User: The target is the protein with UniProt accession Q9VHN3. What is its binding site like?

Target: MDPDDDLVLENEAEEIERLQLPEELKKPIDPEEEDERVARIEFNCSGCEMHEMVHYFGRKPPFALGVIYPEDNYVMRDPFQPPPPRWQSKPEYYIAMGTKCSICSKTVCKDPGCSFYYTASFCLPCGKEELKNWPPEAQARIRKQMSVSQGRQT

Starting minibinder: SDEDLQKLEEQIERLEQRLREIKEQLERGDKETVEKLLDMLYEIFELAMKIAKETGDPEMLWKLFDLLFRAYRLLKQAKRMEE

Structure prediction before any mutation:
């Protein structure tokens, strides 16, 4: 029951043609956009040795669809794949690396051994002082989270 | 709906458990973890995009962004072990 296998040659040719992208789609079209794709912001975690060059710092990265972070975040565009061609309208892959501590403004990554979040982000030293002011249930949860991450020294 | 939100929360929990399992495999020196972590990064990101579009639930988005970062950190570790 495969009478259609021989009749879809034009559809197969269209699929093949779609797989062969034009050369100009591999290049930045606009110098201003090319500048935005360059990772110029240095991210250095004060709590560990995480170091990356990232593309954006703020709440509303222009390459993130409809997402507003509750705090300024250091955001890195996909480091594993080339950016999608503009004509494809594919979502870009990105990673939020970390933020600034709400008390001391030191840069910290999202690793539980470096920072934690309760209404705002805190480095561990500042968060331990603020933790005392929180409801007992929140204190217990965050202390447990910190205890588990301290077991990860590797 | 509430039913849809509960299913999304269950997906997040499954991803968290899988990440813990992969982390244990990596700590044992299992060299097959890079591909698993790349698959997880992609899956976590797609779920975050879905949640951002359908519900915008900030708590779930925060969980997914944290999970994505943890998977990325493990992927870097796994790639170093391939050397």
């Amino acid at each position: 029951m495969d009478p259609d296998d021989d009749l879809v040659l034009e559809n197969e040719a269209e699929e093949i043609e779609r797989l062969q992208l034009p050369e100009e789609l591999k290049k930045p079209i606009d110098p201003e956009e090319e500048d935005e794709r360059v990772a110029r912001i240095e991210f250095n975690c004060s709590g560990c040795e995480m170091h990356e060059m990232v593309h954006y710092f703020g709440r509303k990265p222009p390459f993130a669809l409809g997402v507003i972070y509750p705090e300024d975040n250091y955001v890195m565009r996909d480091p594993f794949q080339p950016p999608p061609p503009r004509w494809q309208s594919k979502p870009e892959y990105y990673i939020a690396m970390g933020t600034k501590c709400s008390i001391c403004s030191k840069t910290v990554c999202k690793d539980p051994g470096c920072s934690f979040y309760y209404t705002a982000s805190f480095c561990l030293p500042c968060g331990k002082e603020e933790l005392k002011n929180w409801p007992p249930e929140a204190q217990a949860r965050i202390r447990k989270q910190m205890s588990v991450s301290q077991g990860r020294q590797t | 709906s509430d039913e849809d939100l509960q299913k999304l929360e269950e997906q997040i929990e499954r991803l968290e458990q899988r990440l813990r399992e992969i982390k244990e495999q990596l700590e044992r020196g299992d060299k097959e973890t890079v591909e698993k972590l790349l698959d997880m990064l992609y899956e976590i990101f797609e779920l975050a995009m879905k949640i951002a579009k359908e519900t915008g639930d900030p708590e779930m988005l925060w969980k997914l962004f944290d999970l994505l970062f943890r998977a990325y950190r493990l992927l870097k570790q796994a790639k170093r072990m391939e050397e």

Model: The site is a hydrophobic patch, including Phe80, Ile95 and Met97, bordered by charged Glu52, Lys110 and Asp111. The binder covers it with its second and third helices. Every structure and binding effect described here is computed, not measured.

User: What does D66L do to the binder?

Model: Predicted binding is far weaker. Binder Asp66, in helix 3, forms a salt bridge with target Lys110, and with leucine no reliable pose emerges. Losing that charge pairing is a plausible cause.

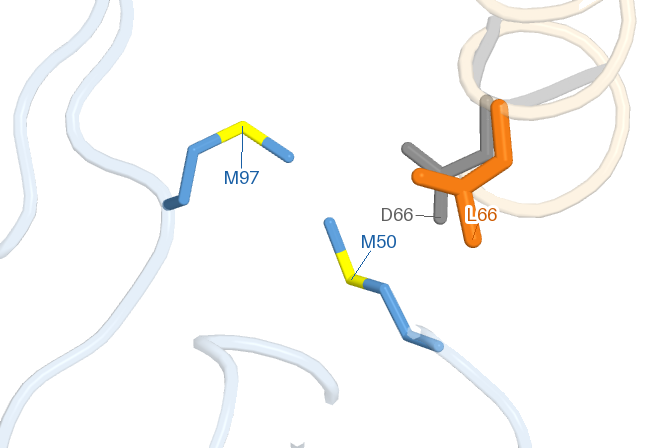
D66L is shown near target Met50 and Met97, with the old binder overlaid on the new pose, the old side chain gray, the new orange and target residues blue. Throughout, dashed lines are the polar contacts of just the one model drawn; only those that persist from model to model count as bonds in the text.

User: And L38M/F69W?

Model: Computed binding goes down sharply. Binder Leu38 touches target Phe80, while binder Phe69 nestles among target Met50, Met97 and Cys109 through Asp111. Tryptophan may be too bulky there, but the new pose is uncertain and neither substitution is tested alone.

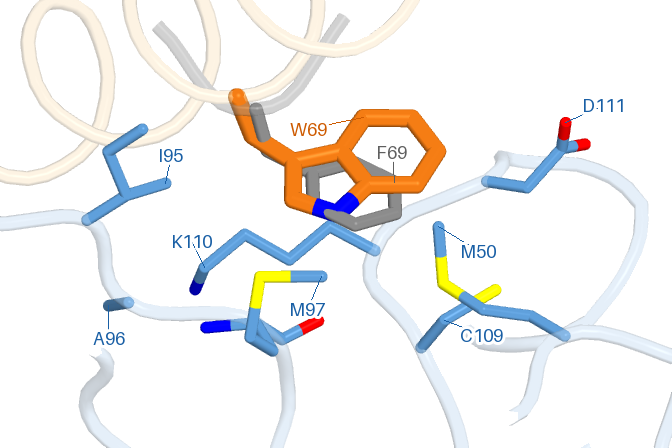
F69W is shown among target Met50, Met97, Cys109, Lys110 and Asp111.

User: What about K63Y/D66E?

Model: This is predicted to bind better and becomes the best design so far. Binder position 63 makes no lasting contact either way. Binder Glu66 rests against target Pro112, replacing the salt bridge, and binder Glu59 gains target Tyr117. Keeping the charge with a longer reach may help, though the two effects cannot be separated.

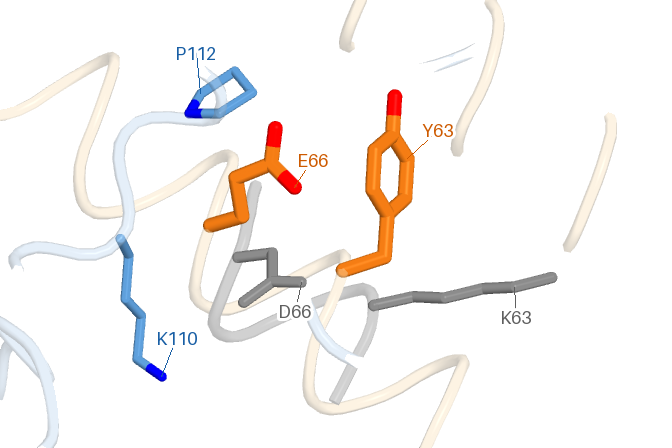
D66E and K63Y are shown with target Lys110 and Pro112.

User: How does Y63R/E82R/E83K fare on that background?

Model: It is predicted to be neutral and is not kept. Binder Arg63 only grazes target Gln145, and the binder's last two residues stay off the interface whatever their charge.

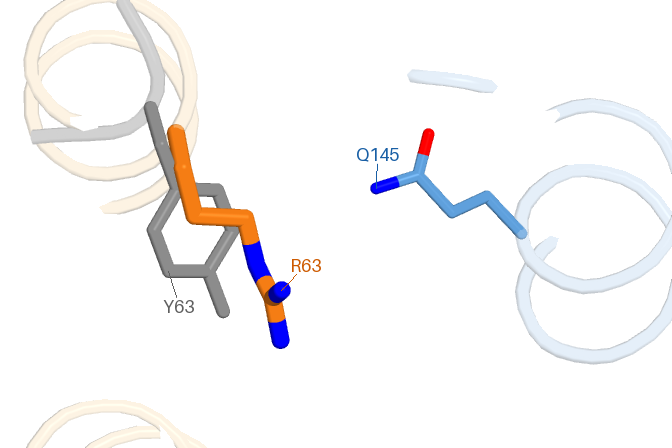
Y63R is shown with target Gln145.

User: And Y42W/Y63K?

Model: Computed binding goes up slightly, so both carry forward. In helix 2, binder Tyr42 hydrogen-bonds to target Asp78 and Gln81. Tryptophan gives up those bonds but keeps target Tyr93 and reaches Pro91, perhaps compensating with its broader ring. The restored binder Lys63 has no steady partner.

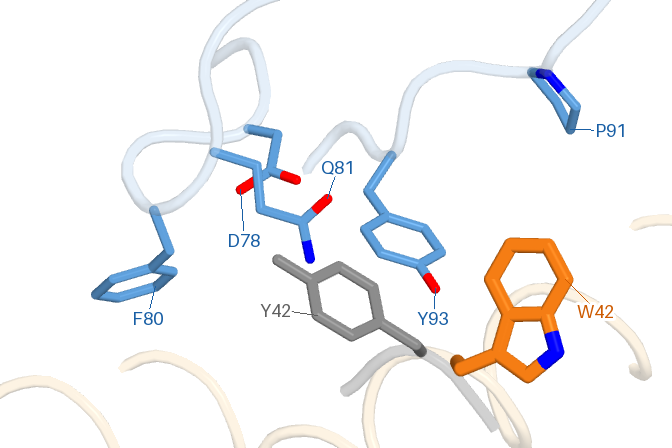
Y42W is shown with target Asp78, Gln81, Pro91 and Tyr93.

User: What happens with W42L/K76F?

Model: Predicted binding is about the same, and neither is kept. Binder Leu42 holds target Tyr93 but loses Pro91. Binder Phe76 stays against target Phe80 without lysine's salt bridge to target Glu52. New contacts from binder Glu16 and Lys23 to the target's tail may offset these losses.

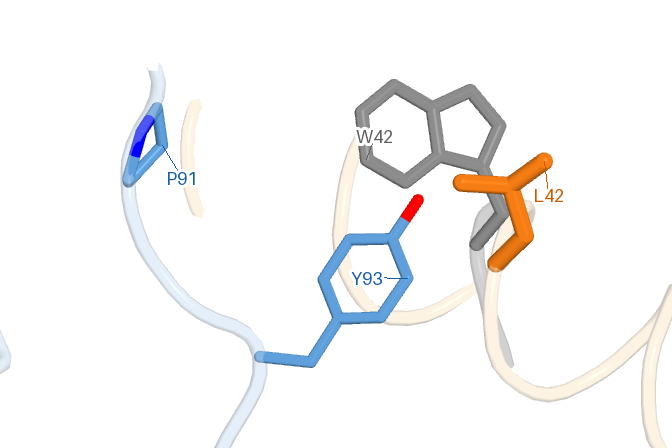
W42L is shown with target Pro91 and Tyr93.

User: And W42Y/F65M?

Model: Computed binding holds level, so the best design so far stands. Binder Tyr42 trades target Pro91 for a hydrogen bond to Gln81. Binder Met65 meets target Tyr69, Ala96 and Lys110 just as phenylalanine does, suggesting that a flexible hydrophobic chain can replace the ring.

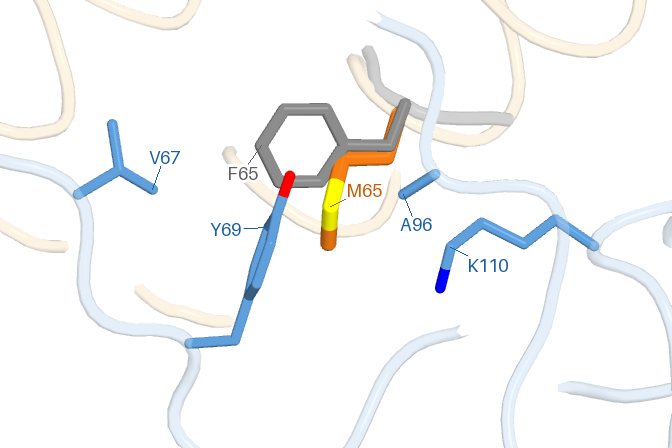
F65M is shown with target Val67, Tyr69, Ala96 and Lys110.

User: What about W42Y/A52M?

Model: The pair is predicted to be slightly beneficial and is kept. Binder Tyr42 leaves target Pro91 and hydrogen-bonds to Asp78. Binder Met52, in helix 2, reaches target Val67, where alanine has no steady contact. Binder Leu38 and Leu41 also regain target Phe80, so the gain may have several sources.

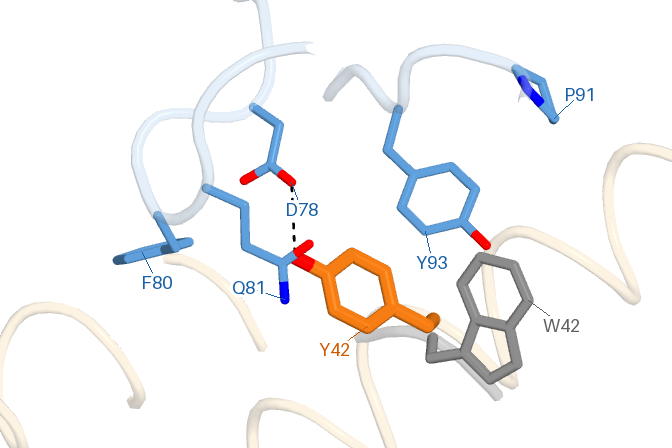
W42Y is shown with target Asp78, Gln81, Pro91 and Tyr93.

User: What does M52S do?

Model: Predicted binding is stronger, making this the best design so far. Binder Ser52 only brushes target Gly66 and Val67, while binder Met49 picks up target Pro91. Giving up methionine's contact with target Val67 does not itself explain a gain; perhaps a small residue lets the helix settle better against this loop.

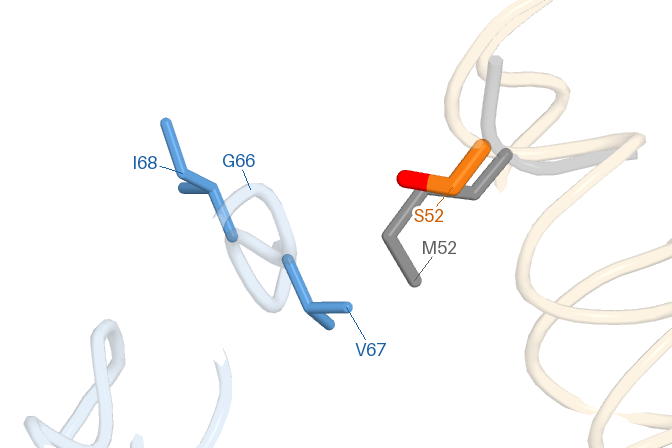
M52S is shown with target Gly66, Val67 and Ile68.

User: And S52A/L68I?

Model: The pair is predicted to be neutral and is not adopted. Binder Ala52 skims the same loop as serine, and binder Ile68, in helix 3, preserves leucine's hydrophobic contact with target Ile95.

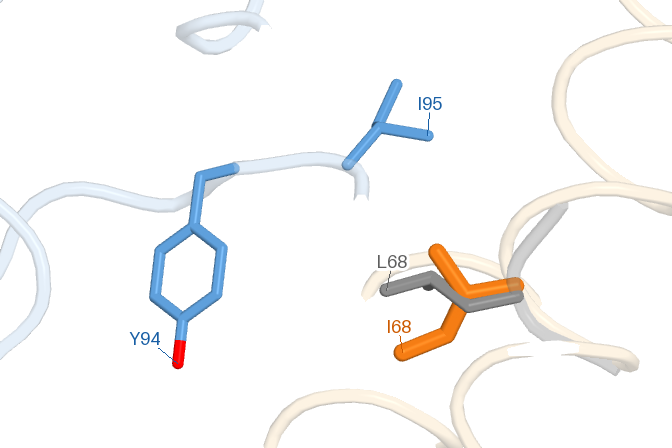
L68I is shown with target Tyr94 and Ile95.

User: How about Y42R/S52A?

Model: Predicted binding is probably weaker, so both are dropped. Binder Arg42 still lies against target Tyr93 but lacks tyrosine's hydrogen bonds to target Asp78 and Gln81, while binder Ala52 grazes target Val67. Tryptophan and leucine also lack those bonds without an evident penalty, so arginine's charge or shape may be the difficulty.

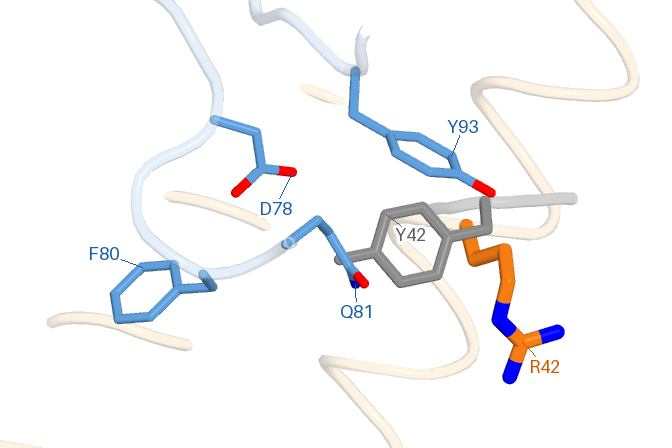
Y42R is shown with target Asp78, Gln81 and Tyr93.

User: And S52A/L68M?

Model: Computed binding is essentially unchanged, and the pair is set aside. Binder Ala52 loses serine's faint contact, while binder Met68 keeps target Ile95, which appears to accept several aliphatic partners.

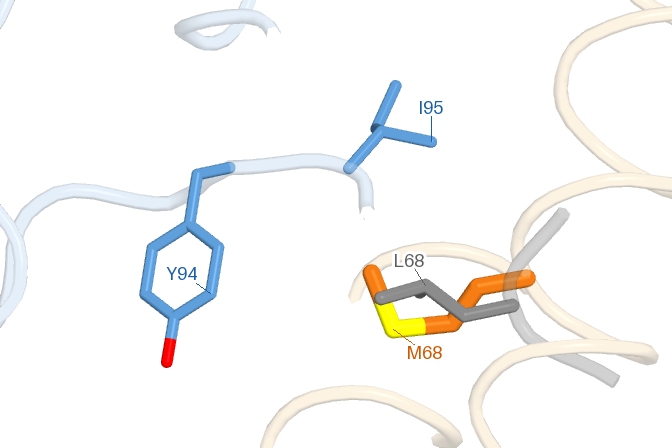
L68M is shown with target Tyr94 and Ile95.

User: What comes of L38F/S52A?

Model: It is predicted to destabilize the complex slightly and is not kept. Binder Phe38 meets target Phe80 as leucine does, and binder Ala52 lightly touches target Val67. Binder Tyr42, however, loses its hydrogen bond to target Asp78, possibly because the larger ring one turn away shifts helix 2.

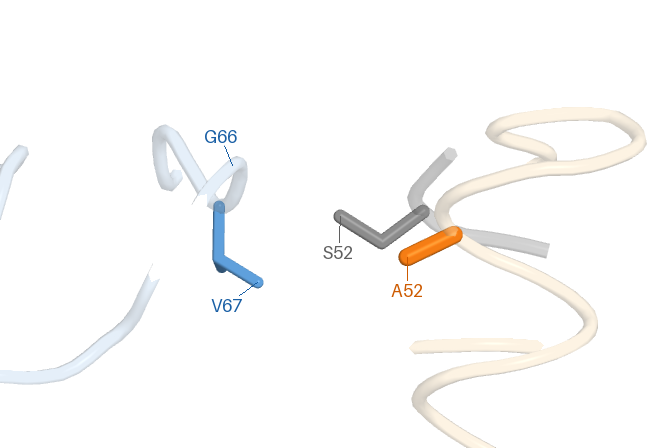
S52A is shown with target Gly66 and Val67.

User: And S52A/K63W?

Model: This design is predicted to bind worse and is discarded. Neither new residue contacts the target steadily, while binder Met49, Pro58 and Arg70 lose target Pro91, Pro70 and Pro112, respectively. Since S52A also appears in neutral designs, tryptophan is the likelier cause, though its contacts do not show why.

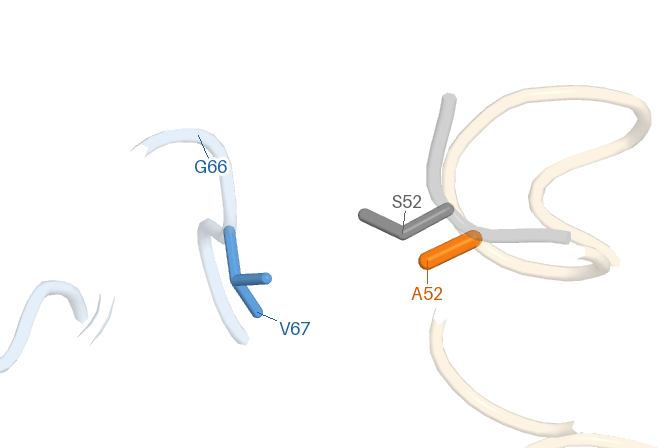
S52A is shown beside target Gly66 and Val67.

User: Which design is best overall, and what does this target want?

Model: The best is the design produced by M52S, which differs from the start by just A52S/D66E. It is predicted to bind far better than the start, with moderate confidence in the interface.

Final sequence: SDEDLQKLEEQIERLEQRLREIKEQLERGDKETVEKLLDMLYEIFELAMKISKETGDPEMLWKLFELLFRAYRLLKQAKRMEE

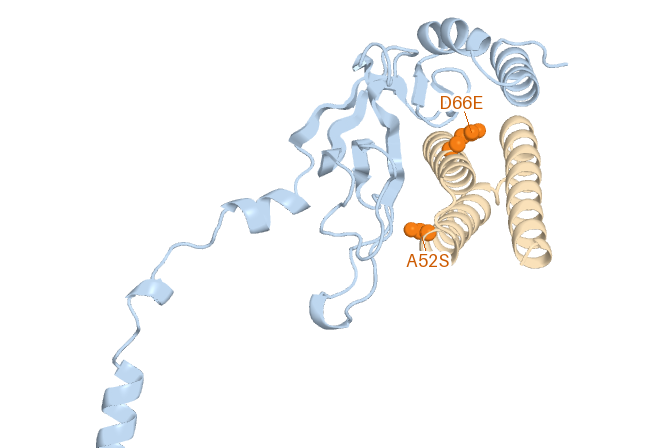
The final complex is shown with the target pale blue, the binder pale orange and side chains that differ from the start as orange spheres.

The predictions favor a hydrophobic center: binder Leu38, Leu41 and Leu75 around target Phe80, binder Phe69 and Tyr72 against target Met97, and binder Phe45 and Trp62 on target Tyr93 and Tyr117, respectively. Binder position 65 appears to accept phenylalanine or methionine, and 68 leucine, isoleucine or methionine.

At the rim, they favor an acidic residue at binder position 66, a small one at 52, and tyrosine or tryptophan at 42. Binder Arg73 and Lys76 pair with target Asp111 and Glu52, though the latter bridge seems dispensable.

The predictions argue most clearly against leucine at binder position 66. Evidence from paired substitutions also discourages L38M/F69W and tryptophan at 63 and, more tentatively, arginine at 42 and phenylalanine at 38.